# Tuning a nanobody against the strands of CheW

An isoleucine wedged between a glutamate and an arginine gave this site its character: a greasy side chain on an otherwise charged stretch of β-strand. The target was the chemotaxis protein CheW from Caulobacterales, and the binder was a nanobody (VHH). All structures and binding outcomes here were computed, and none was measured in an experiment.

Target sequence: MTDNTAPALELISFCIGEQEFCIDVKTVREIRGWTPATPIPHAPNYMRGVINLRGAIMPVIDLRNRLGLGVTIPETRHVIVVVECRDRLAGILVDAVSETFTVPRDSLQPAPDVGVEELRYIQAIISMENRLITYLRMDDVFPAQVSEAA

Starting nanobody: EVQLLESGGGEVQPGGSLRLSCAASGFTFSLAVMSWYRQAPGKQREWVSTITPDGEPYYAESVKGRFTISRDNAKNTLYLQMSSLRAEDTAVYYCAKERGYPGDPSTLEPNYWGQGTLVTVKP

Modelled complex:
């Protein structure tokens, strides 16, 4: 008989301004400081461009812009979270990474349905202590052409 | 639970070398920003060095060129190689895990500490 201690969800959180977001830590391959990206012609405004990560070309998006929260003017203080999405690497530019943490899966609450398109990026809302953290659905944050092989 | 255990402290003569280690557990070490701090008797704890998850090192001016921070993500271990030690380096050295990856370097915020290891540089 297997032990029924259901595994908790391990998440990593990051900030854009005063807002806190998180993703599954298992999707994160590395965290690094901002590096200027080479722009891609005709890319969406939220696409900063590509960087060379140890020989692999990786797109980087401005997550603030992708989520409709403004535009990041990148500086050395900004952070790139490198994630694997649909078997491809991609970076998200954020203000800072806050911490890793673990929550019970039953603490995930659905996003309120207020009829806005940006809610497709939200997998759940997590309320813990005095924090409200938005759990992102990274497959929807990245455009289909970023993960194109699917 | 987060645990940080320093080792490698001891007595050394001026100009000597020591290598400190910090064994880490209870968190995803390979994604953490890790630091060394030190506290001399009667003084406030001061920052010594920080290393990012991807291996970028930073140093206090007082130790640049003499200390080298490194990490082994496979072994969950943080290191500090100290060389050209001086009497002013005498202190308890602490391994620390920083909260997140701060966007502003002046906002380092250690949220977990080891117990410390004493380094004494003889007069």
């Amino acid at each position: 008989m297997t032990d029924n201690t259901a595994p908790a969800l391990e998440l990593i959180s990051f900030c854009i301004g005063e807002q806190e977001f998180c993703i599954d830590v298992k999707t994160v391959r590395e965290i690094r400081g901002w590096t200027p990206a080479t722009p891609i012609p005709h890319a969406p405004n939220y696409m900063r461009g590509v960087i060379n990560l140890r020989g692999a070309i990786m797109p980087v998006i401005d997550l603030r812009n992708r989520l409709g929260l403004g535009v990041t003017i990148p500086e050395t203080r900004h952070v790139i979270v490198v994630v694997e999405c649909r078997d491809r690497l991609a970076g998200i530019l954020v203000d800072a990474v806050s911490e890793t943490f673990t929550v019970p899966r039953d603490s995930l609450q659905p996003a309120p349905d207020v009829g806005v398109e940006e809610l497709r990026y939200i997998q759940a809302i997590i309320s813990m202590e005095n924090r409200l953290i938005t759990y992102l659905r990274m497959d929807d944050v990245f455009p289909a052409q970023v993960s194109e092989a699917a | 639970e987060v645990q940080l255990l320093e080792s490698g402290g001891g007595e050394v003569q001026p100009g000597g070398s020591l290598r400190l280690s910090c064994a880490a557990s209870g968190f995803t070490f390979s994604l953490a920003v890790m630091s060394w701090y030190r506290q001399a008797p009667g003084k406030q704890r001061e920052w010594v060095s920080t290393i990012t998850p991807d291996g970028e090192p930073y140093y206090a001016e007082s130790v640049k060129g003499r200390f080298t921070i490194s990490r082994d993500n496979a072994k969950n271990t943080l290191y500090l190689q100290m060389s050209s030690l001086r009497a002013e380096d005498t202190a308890v050295y602490y391994c620390a895990k920083e909260r997140g990856y701060p966007g502003d370097p002046s906002t380092l915020e250690p949220n977990y500490w080891g117990q410390g290891t004493l380094v004494t540089v003889k007069p």

Numbering runs sequentially along each chain, not by an antibody scheme. In the starting model, the nanobody's CDR1 used Thr28 to hydrogen-bond to CheW Glu10 and Leu31 to lean on CheW Val28 and Ile31. CDR2 met CheW Arg32, while CDR3 ran along CheW Val97 to Glu99. Each trial mutated the incumbent, meaning the best design so far, and was compared with it.

## 1. p.Gly100Thr and p.Tyr101Asp

In CDR3, Gly100 shared a backbone hydrogen bond with CheW Ser98. Its neighbour Tyr101 lay against CheW Ile31, Arg32, Val79 and Val97, and hydrogen-bonded to the target backbone at Gly33 and Val97.

Predicted binding was weaker, and no reliable pose emerged. Putting a carboxylate among nonpolar side chains may have been costly, though the threonine could also have contributed.

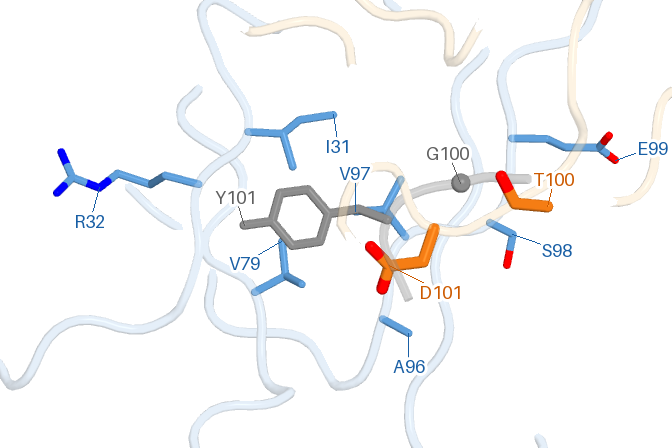
p.Gly100Thr and p.Tyr101Asp near CheW Ile31, Val97 and Ser98, with old side chains gray, new ones orange and target residues blue. In every panel, a dashed line is a polar contact in that particular model; the description keeps to bonds found in a majority of the models.

## 2. p.Tyr101Leu and p.Gly103Tyr

Nanobody Tyr101 covered the patch around CheW Ile31, whereas Gly103, further along CDR3, only grazed CheW Arg77, Val79, Asp95 and Ala96.

The calculation disfavored the pair and could not place the variant with confidence. Leucine cannot make tyrosine's hydroxyl bond, and a ring replacing glycine might crowd the loop, so either could have been responsible.

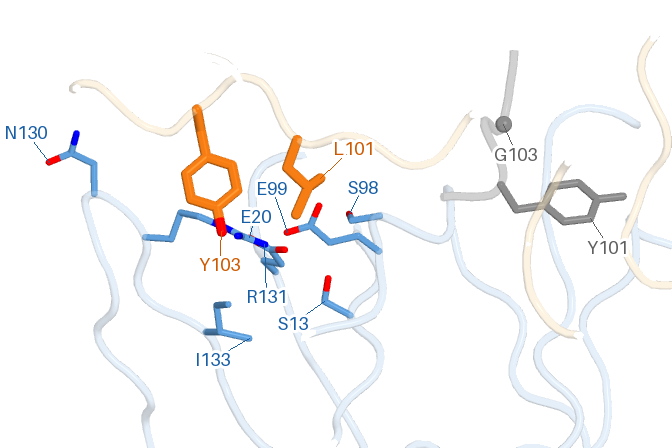
p.Tyr101Leu and p.Gly103Tyr laid onto the incumbent's pose, with CheW Ser98, Glu99 and Arg131 among the residues drawn.

## 3. p.Asp54Met and p.Tyr101Leu

Asp54 in CDR2 rested against CheW Arg32, which nanobody Tyr101 also contacted.

This variant was predicted to bind more weakly, and its contacts were uncertain. Both replacements removed polar groups near an arginine, a plausible cost, but their effects could not be separated.

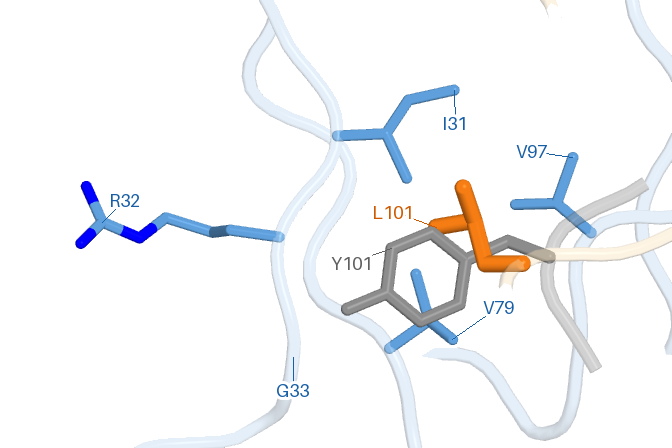
p.Tyr101Leu with CheW Ile31, Arg32, Gly33, Val79 and Val97.

## 4. p.Asp54Thr and p.Tyr101Asp

The same two nanobody residues, both touching CheW Arg32, changed again, in effect moving a negative charge from CDR2 to CDR3.

Weaker predicted binding followed, without a trustworthy pose. Aspartate at nanobody position 101 had now appeared in two losing pairs, suggesting that the surface around CheW Ile31 and Val79 poorly repaid the cost of stripping water from a charge.

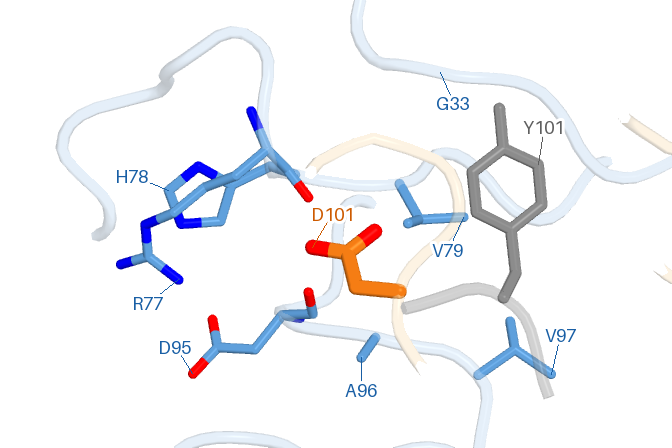
p.Tyr101Asp superimposed on the incumbent's pose, near CheW Gly33, Val79 and Val97.

## 5. p.Pro102Phe and p.Gly103Asp

CDR3's Pro102 brushed CheW Arg77, Ala96 and Val97, and the adjacent Gly103 sat lightly by CheW Asp95.

The mutations were disfavored, and the model settled on no clear arrangement. Losing proline may have loosened the loop, or the new aspartate may have been repelled by CheW Asp95.

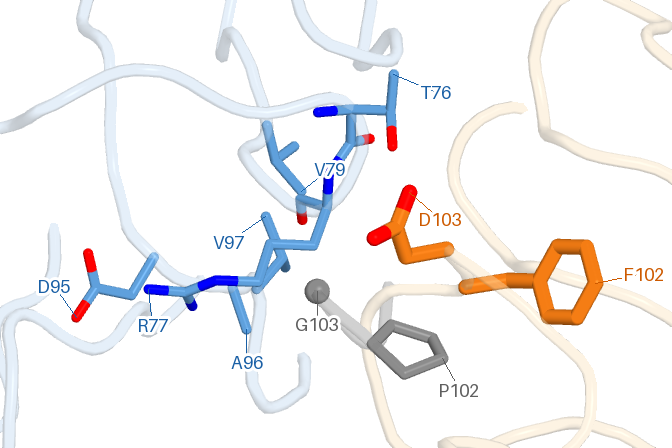
p.Pro102Phe and p.Gly103Asp laid onto the incumbent's pose, beside CheW Arg77, Asp95 and Ala96.

## 6. p.Tyr101Phe and p.Asp104Thr

The hydroxyl of nanobody Tyr101 reached the backbone of CheW Gly33. Asp104, also in CDR3, made only glancing contact with CheW Arg77.

Predicted binding fell, leaving no dependable contacts to inspect. Keeping an aromatic ring was not enough in this pair. The cost may have come from the missing hydroxyl or from removing an acid near CheW Arg77.

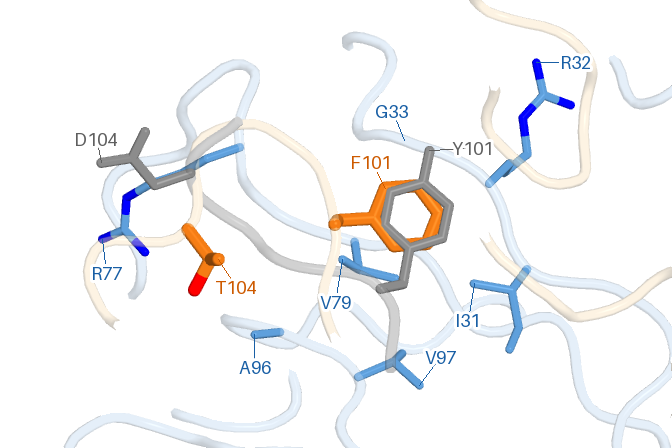
p.Tyr101Phe and p.Asp104Thr with CheW Ile31, Gly33, Arg77 and Val79.

## 7. p.Gly103Arg and p.Asp104Arg

Both original CDR3 residues lay at the fringe of the interface, just within reach of CheW Arg77.

The double arginine variant was predicted to bind more weakly. Its pose was unresolved, but repulsion was a reasonable suspect, since the loop lost an acid and gained two positive charges beside a target arginine.

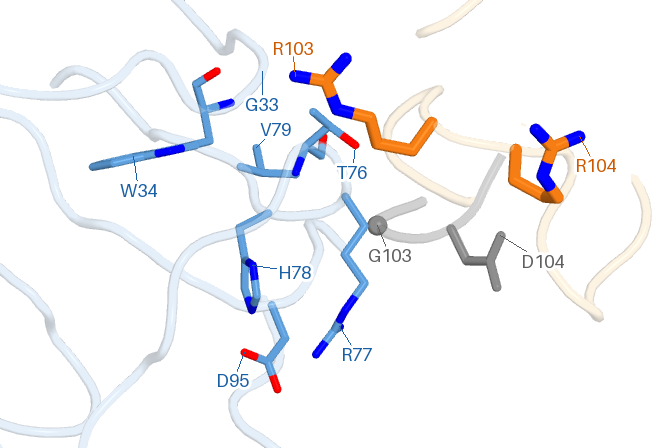
p.Gly103Arg and p.Asp104Arg overlaid on the incumbent's pose, near CheW Trp34, Arg77 and Asp95.

## 8. p.Arg99Gly and p.Asp104Gln

In CDR3, Arg99 formed a salt bridge with CheW Glu99, and Asp104 skimmed CheW Arg77.

The calculation disfavored this combination, so the starting design remained the incumbent. No convincing complex was modelled. Each mutation removed a charge complementary to the nearby target residue, and glycine may also have made the loop floppier.

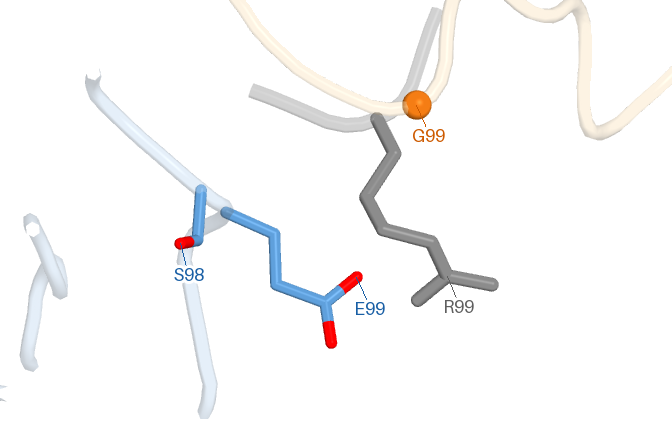
p.Arg99Gly beside CheW Ser98 and Glu99.

## 9. p.Gly103Pro and p.Asn111Lys

Nanobody Gly103 had its faint contacts around CheW Arg77 and Asp95, while Asn111, late in CDR3, just reached CheW Glu99.

Predicted binding was stronger, and both mutations were carried forward. Neither new residue held a steady target contact. Elsewhere, nanobody Pro53 settled against CheW Ile31 and nanobody Pro102 against CheW Ala96. The nanobody also lost Arg99's salt bridge, Gly100's backbone bond and Tyr101's packing with CheW Val97.

These contacts did not clearly explain the gain. Proline may have stiffened the loop usefully, but the lysine could equally have mattered.

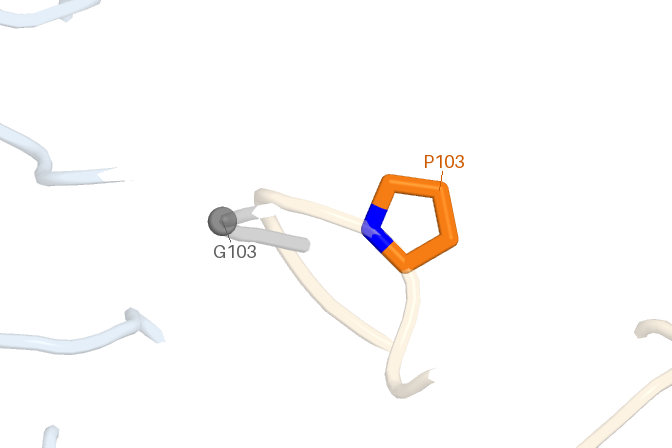
p.Gly103Pro with the old binder laid onto the new pose and no CheW residue close enough to draw.

## 10. p.Asp54Met and p.Pro102Ala

In the new incumbent, CDR2's Asp54 still leaned on CheW Arg32, and CDR3's Pro102 sat against CheW Ala96.

Predicted binding was much weaker, with no credible pose. Alanine offers less surface and less backbone restraint than proline, which could explain the drop, although methionine's share was unknown.

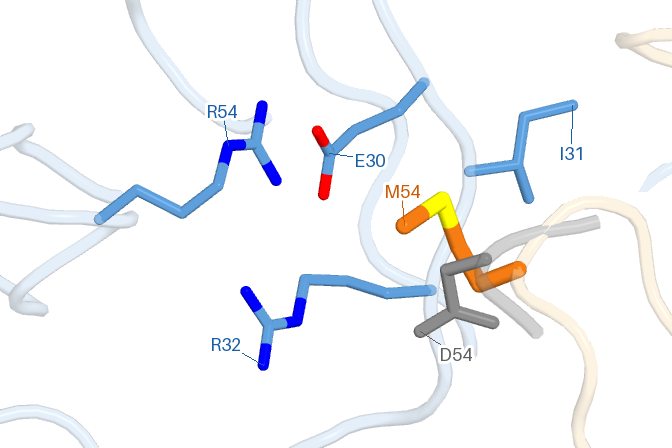
p.Asp54Met with CheW Glu30, Ile31, Arg32 and Arg54.

## 11. p.Lys97Gln and p.Arg99Gly

At the start of CDR3, Lys97 lightly touched CheW Glu99, and nanobody Arg99 now only grazed CheW Ser98.

The pair was disfavored, and its binding geometry stayed uncertain. Even without close contacts, these positive charges may have helped draw the loop toward CheW Glu99.

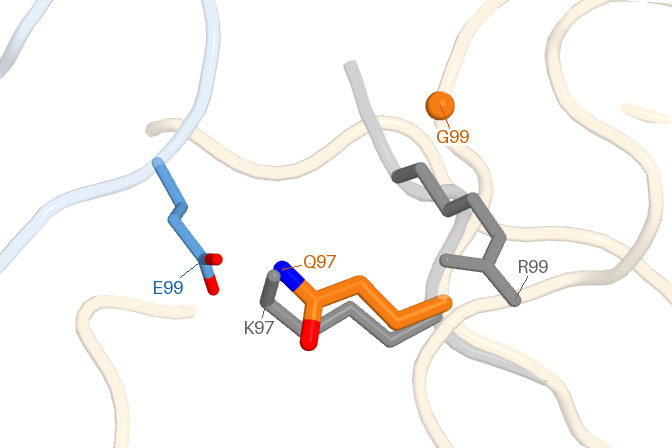
p.Lys97Gln and p.Arg99Gly laid onto the incumbent's pose, next to CheW Glu99.

## 12. p.Pro102Gly

This single mutation removed the CDR3 proline ring that rested on CheW Ala96.

The variant was predicted to bind far more weakly and could not be positioned reliably. Here the loss belonged to one mutation. Exchanging the most constrained residue for the most flexible probably sacrificed both a small nonpolar contact and the loop's shape.

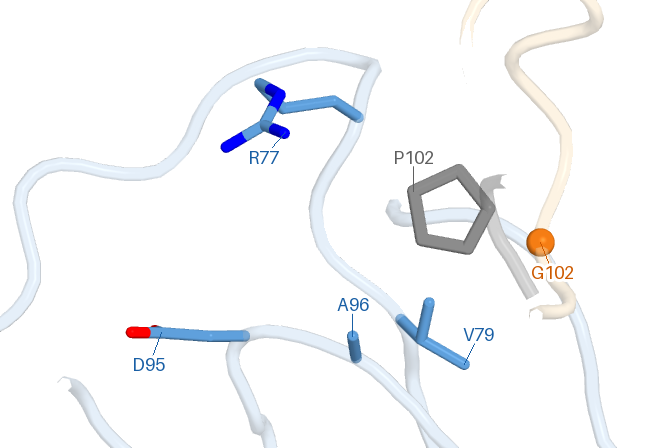
p.Pro102Gly superimposed on the incumbent's pose, with CheW Arg77, Val79, Asp95 and Ala96.

## 13. p.Asp54Trp

The small CDR2 acid lying against CheW Arg32 became a large aromatic residue.

Predicted binding was essentially unchanged, and the incumbent kept its aspartate. The tryptophan spread across CheW Ile31, Arg32 and Gly33, and nanobody Leu31 gained contact with CheW Val25. However, nanobody Pro53 and Tyr101 both lost their packing against CheW Ile31, and the tyrosine also lost it against CheW Arg32. The large ring seemed to take over surface its neighbours already covered, for no net benefit.

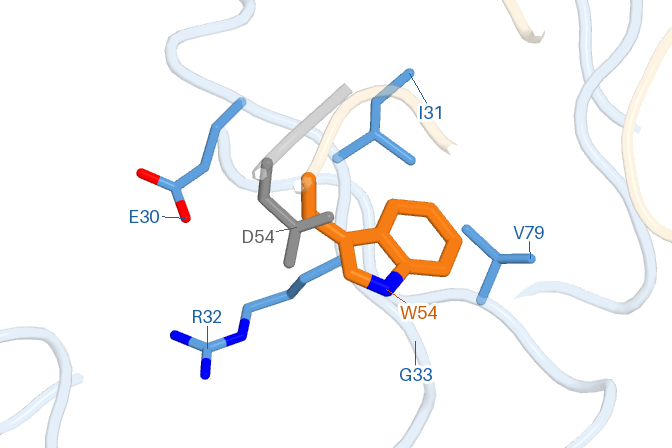
p.Asp54Trp with CheW Glu30, Ile31, Arg32, Gly33 and Val79.

## 14. p.Ser30Arg

Ser30 in CDR1 had no persistent contact with the target.

The calculation favored arginine, and it joined the incumbent. The new side chain hydrogen-bonded to the backbone of CheW Val25, Val28 and Arg29, where a helix gives way to a loop and then a strand. Such places often leave carbonyl oxygens exposed. Arginine probably helped because its long side chain delivered hydrogen-bond donors where serine could not reach.

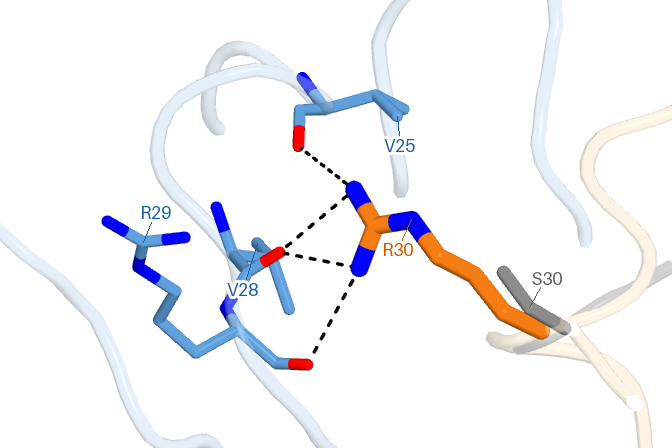
p.Ser30Arg beside CheW Val25, Val28 and Arg29.

## 15. p.Leu31Thr and p.Pro102Ala

CDR1's Leu31 now nestled among CheW Ile12, Val28, Glu30 and Ile31, while CDR3's Pro102 lay against CheW Arg77 and Ala96.

This pair was strongly disfavored and yielded no secure pose. The smaller, more polar threonine probably filled the nonpolar patch poorly. Still, replacing the proline alone had been very costly in trial 12, so leucine's importance remained unproven.

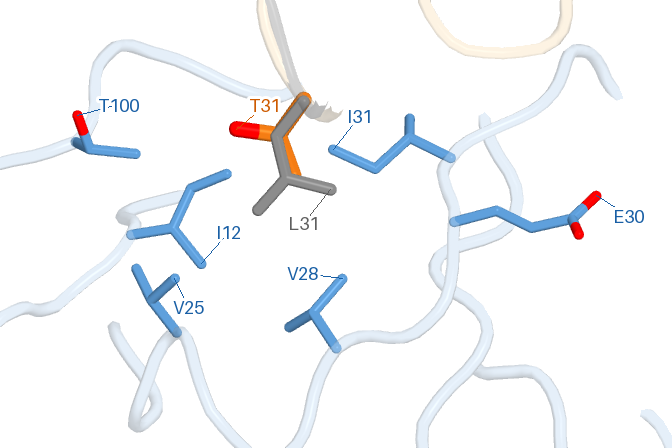
p.Leu31Thr overlaid on the incumbent's pose, among CheW Ile12, Val25, Val28 and Ile31.

## 16. p.Phe27Tyr and p.Tyr101Val

Phe27 in CDR1 had no stable target contact. CDR3's Tyr101 lay on CheW Ile31, Arg32 and Val79, and kept its hydrogen bonds to the target backbone at Gly33 and Val97.

The variant was predicted to bind more tightly, and both mutations were kept. The pose shifted, leaving nanobody Tyr27 just brushing CheW Glu10 and Thr100, and nanobody Val101 grazing CheW Val97. New hydrogen bonds joined the nanobody's Thr28 backbone to CheW Glu10, its Asp54 to the CheW Gly33 backbone, and its Lys97 to the CheW Thr100 backbone. In exchange, that lysine lost a salt bridge with CheW Glu99, and nanobody Leu31 and Pro102 lost their packing with CheW Ile12 and Arg77, respectively.

A compact, strand-friendly valine may have let the nanobody reseat itself, but neither mutation was tested alone.

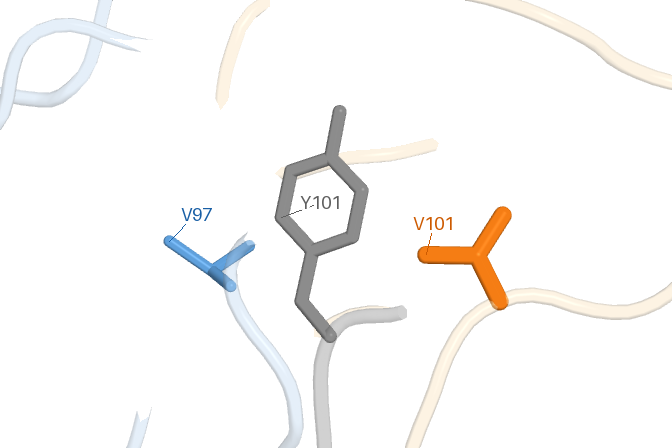
p.Tyr101Val near CheW Val97, with the old binder laid onto the new pose.

## The best design and its interface

The overall best came from trial 16 and carried p.Phe27Tyr, p.Ser30Arg, p.Tyr101Val, p.Gly103Pro and p.Asn111Lys. Its predicted binding was far stronger than the starting design's, and its interface was modelled with confidence.

Final nanobody: EVQLLESGGGEVQPGGSLRLSCAASGYTFRLAVMSWYRQAPGKQREWVSTITPDGEPYYAESVKGRFTISRDNAKNTLYLQMSSLRAEDTAVYYCAKERGVPPDPSTLEPKYWGQGTLVTVKP

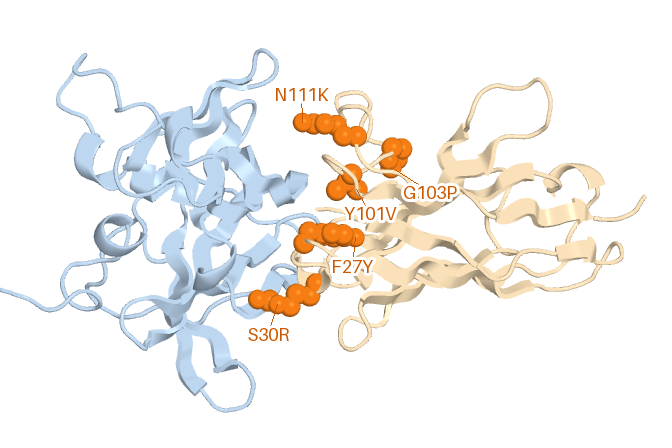
The whole final complex, with CheW pale blue, the nanobody pale orange and side chains that differ from the start as orange spheres.

The predictions favored a nanobody that covered CheW's small nonpolar patch and hydrogen-bonded to the backbone around it. Nanobody Leu31 met CheW Val25, Val28 and Ile31, while nanobody Pro53 met CheW Ile31 and Val97. The clearest single gain was a long donor, nanobody Arg30, which ended up bonded to the backbone of CheW Val28 and Arg29. Nanobody Thr28, Asp54, Lys97 and Gly100 bonded to CheW Glu10, Gly33, Thr100 and Ser98, respectively.

Positive side chains suited the target's acids. In the final model, nanobody Arg99 bridged CheW Glu99 and Glu129, despite lying near CheW Arg131. Nanobody Lys111 also paired with CheW Glu129, and nanobody Leu108 rested against CheW Arg131.

Within CDR3, the calculations favored keeping Pro102 and accepted compact residues on either side, Val101 and Pro103, each alongside another mutation. The clearest thing to avoid was glycine at nanobody position 102. On the weaker evidence of paired mutations, they also disfavored aspartate at 101, bulky or charged residues at 103, threonine at 31, and removing the charges of nanobody Lys97, Arg99 or Asp104.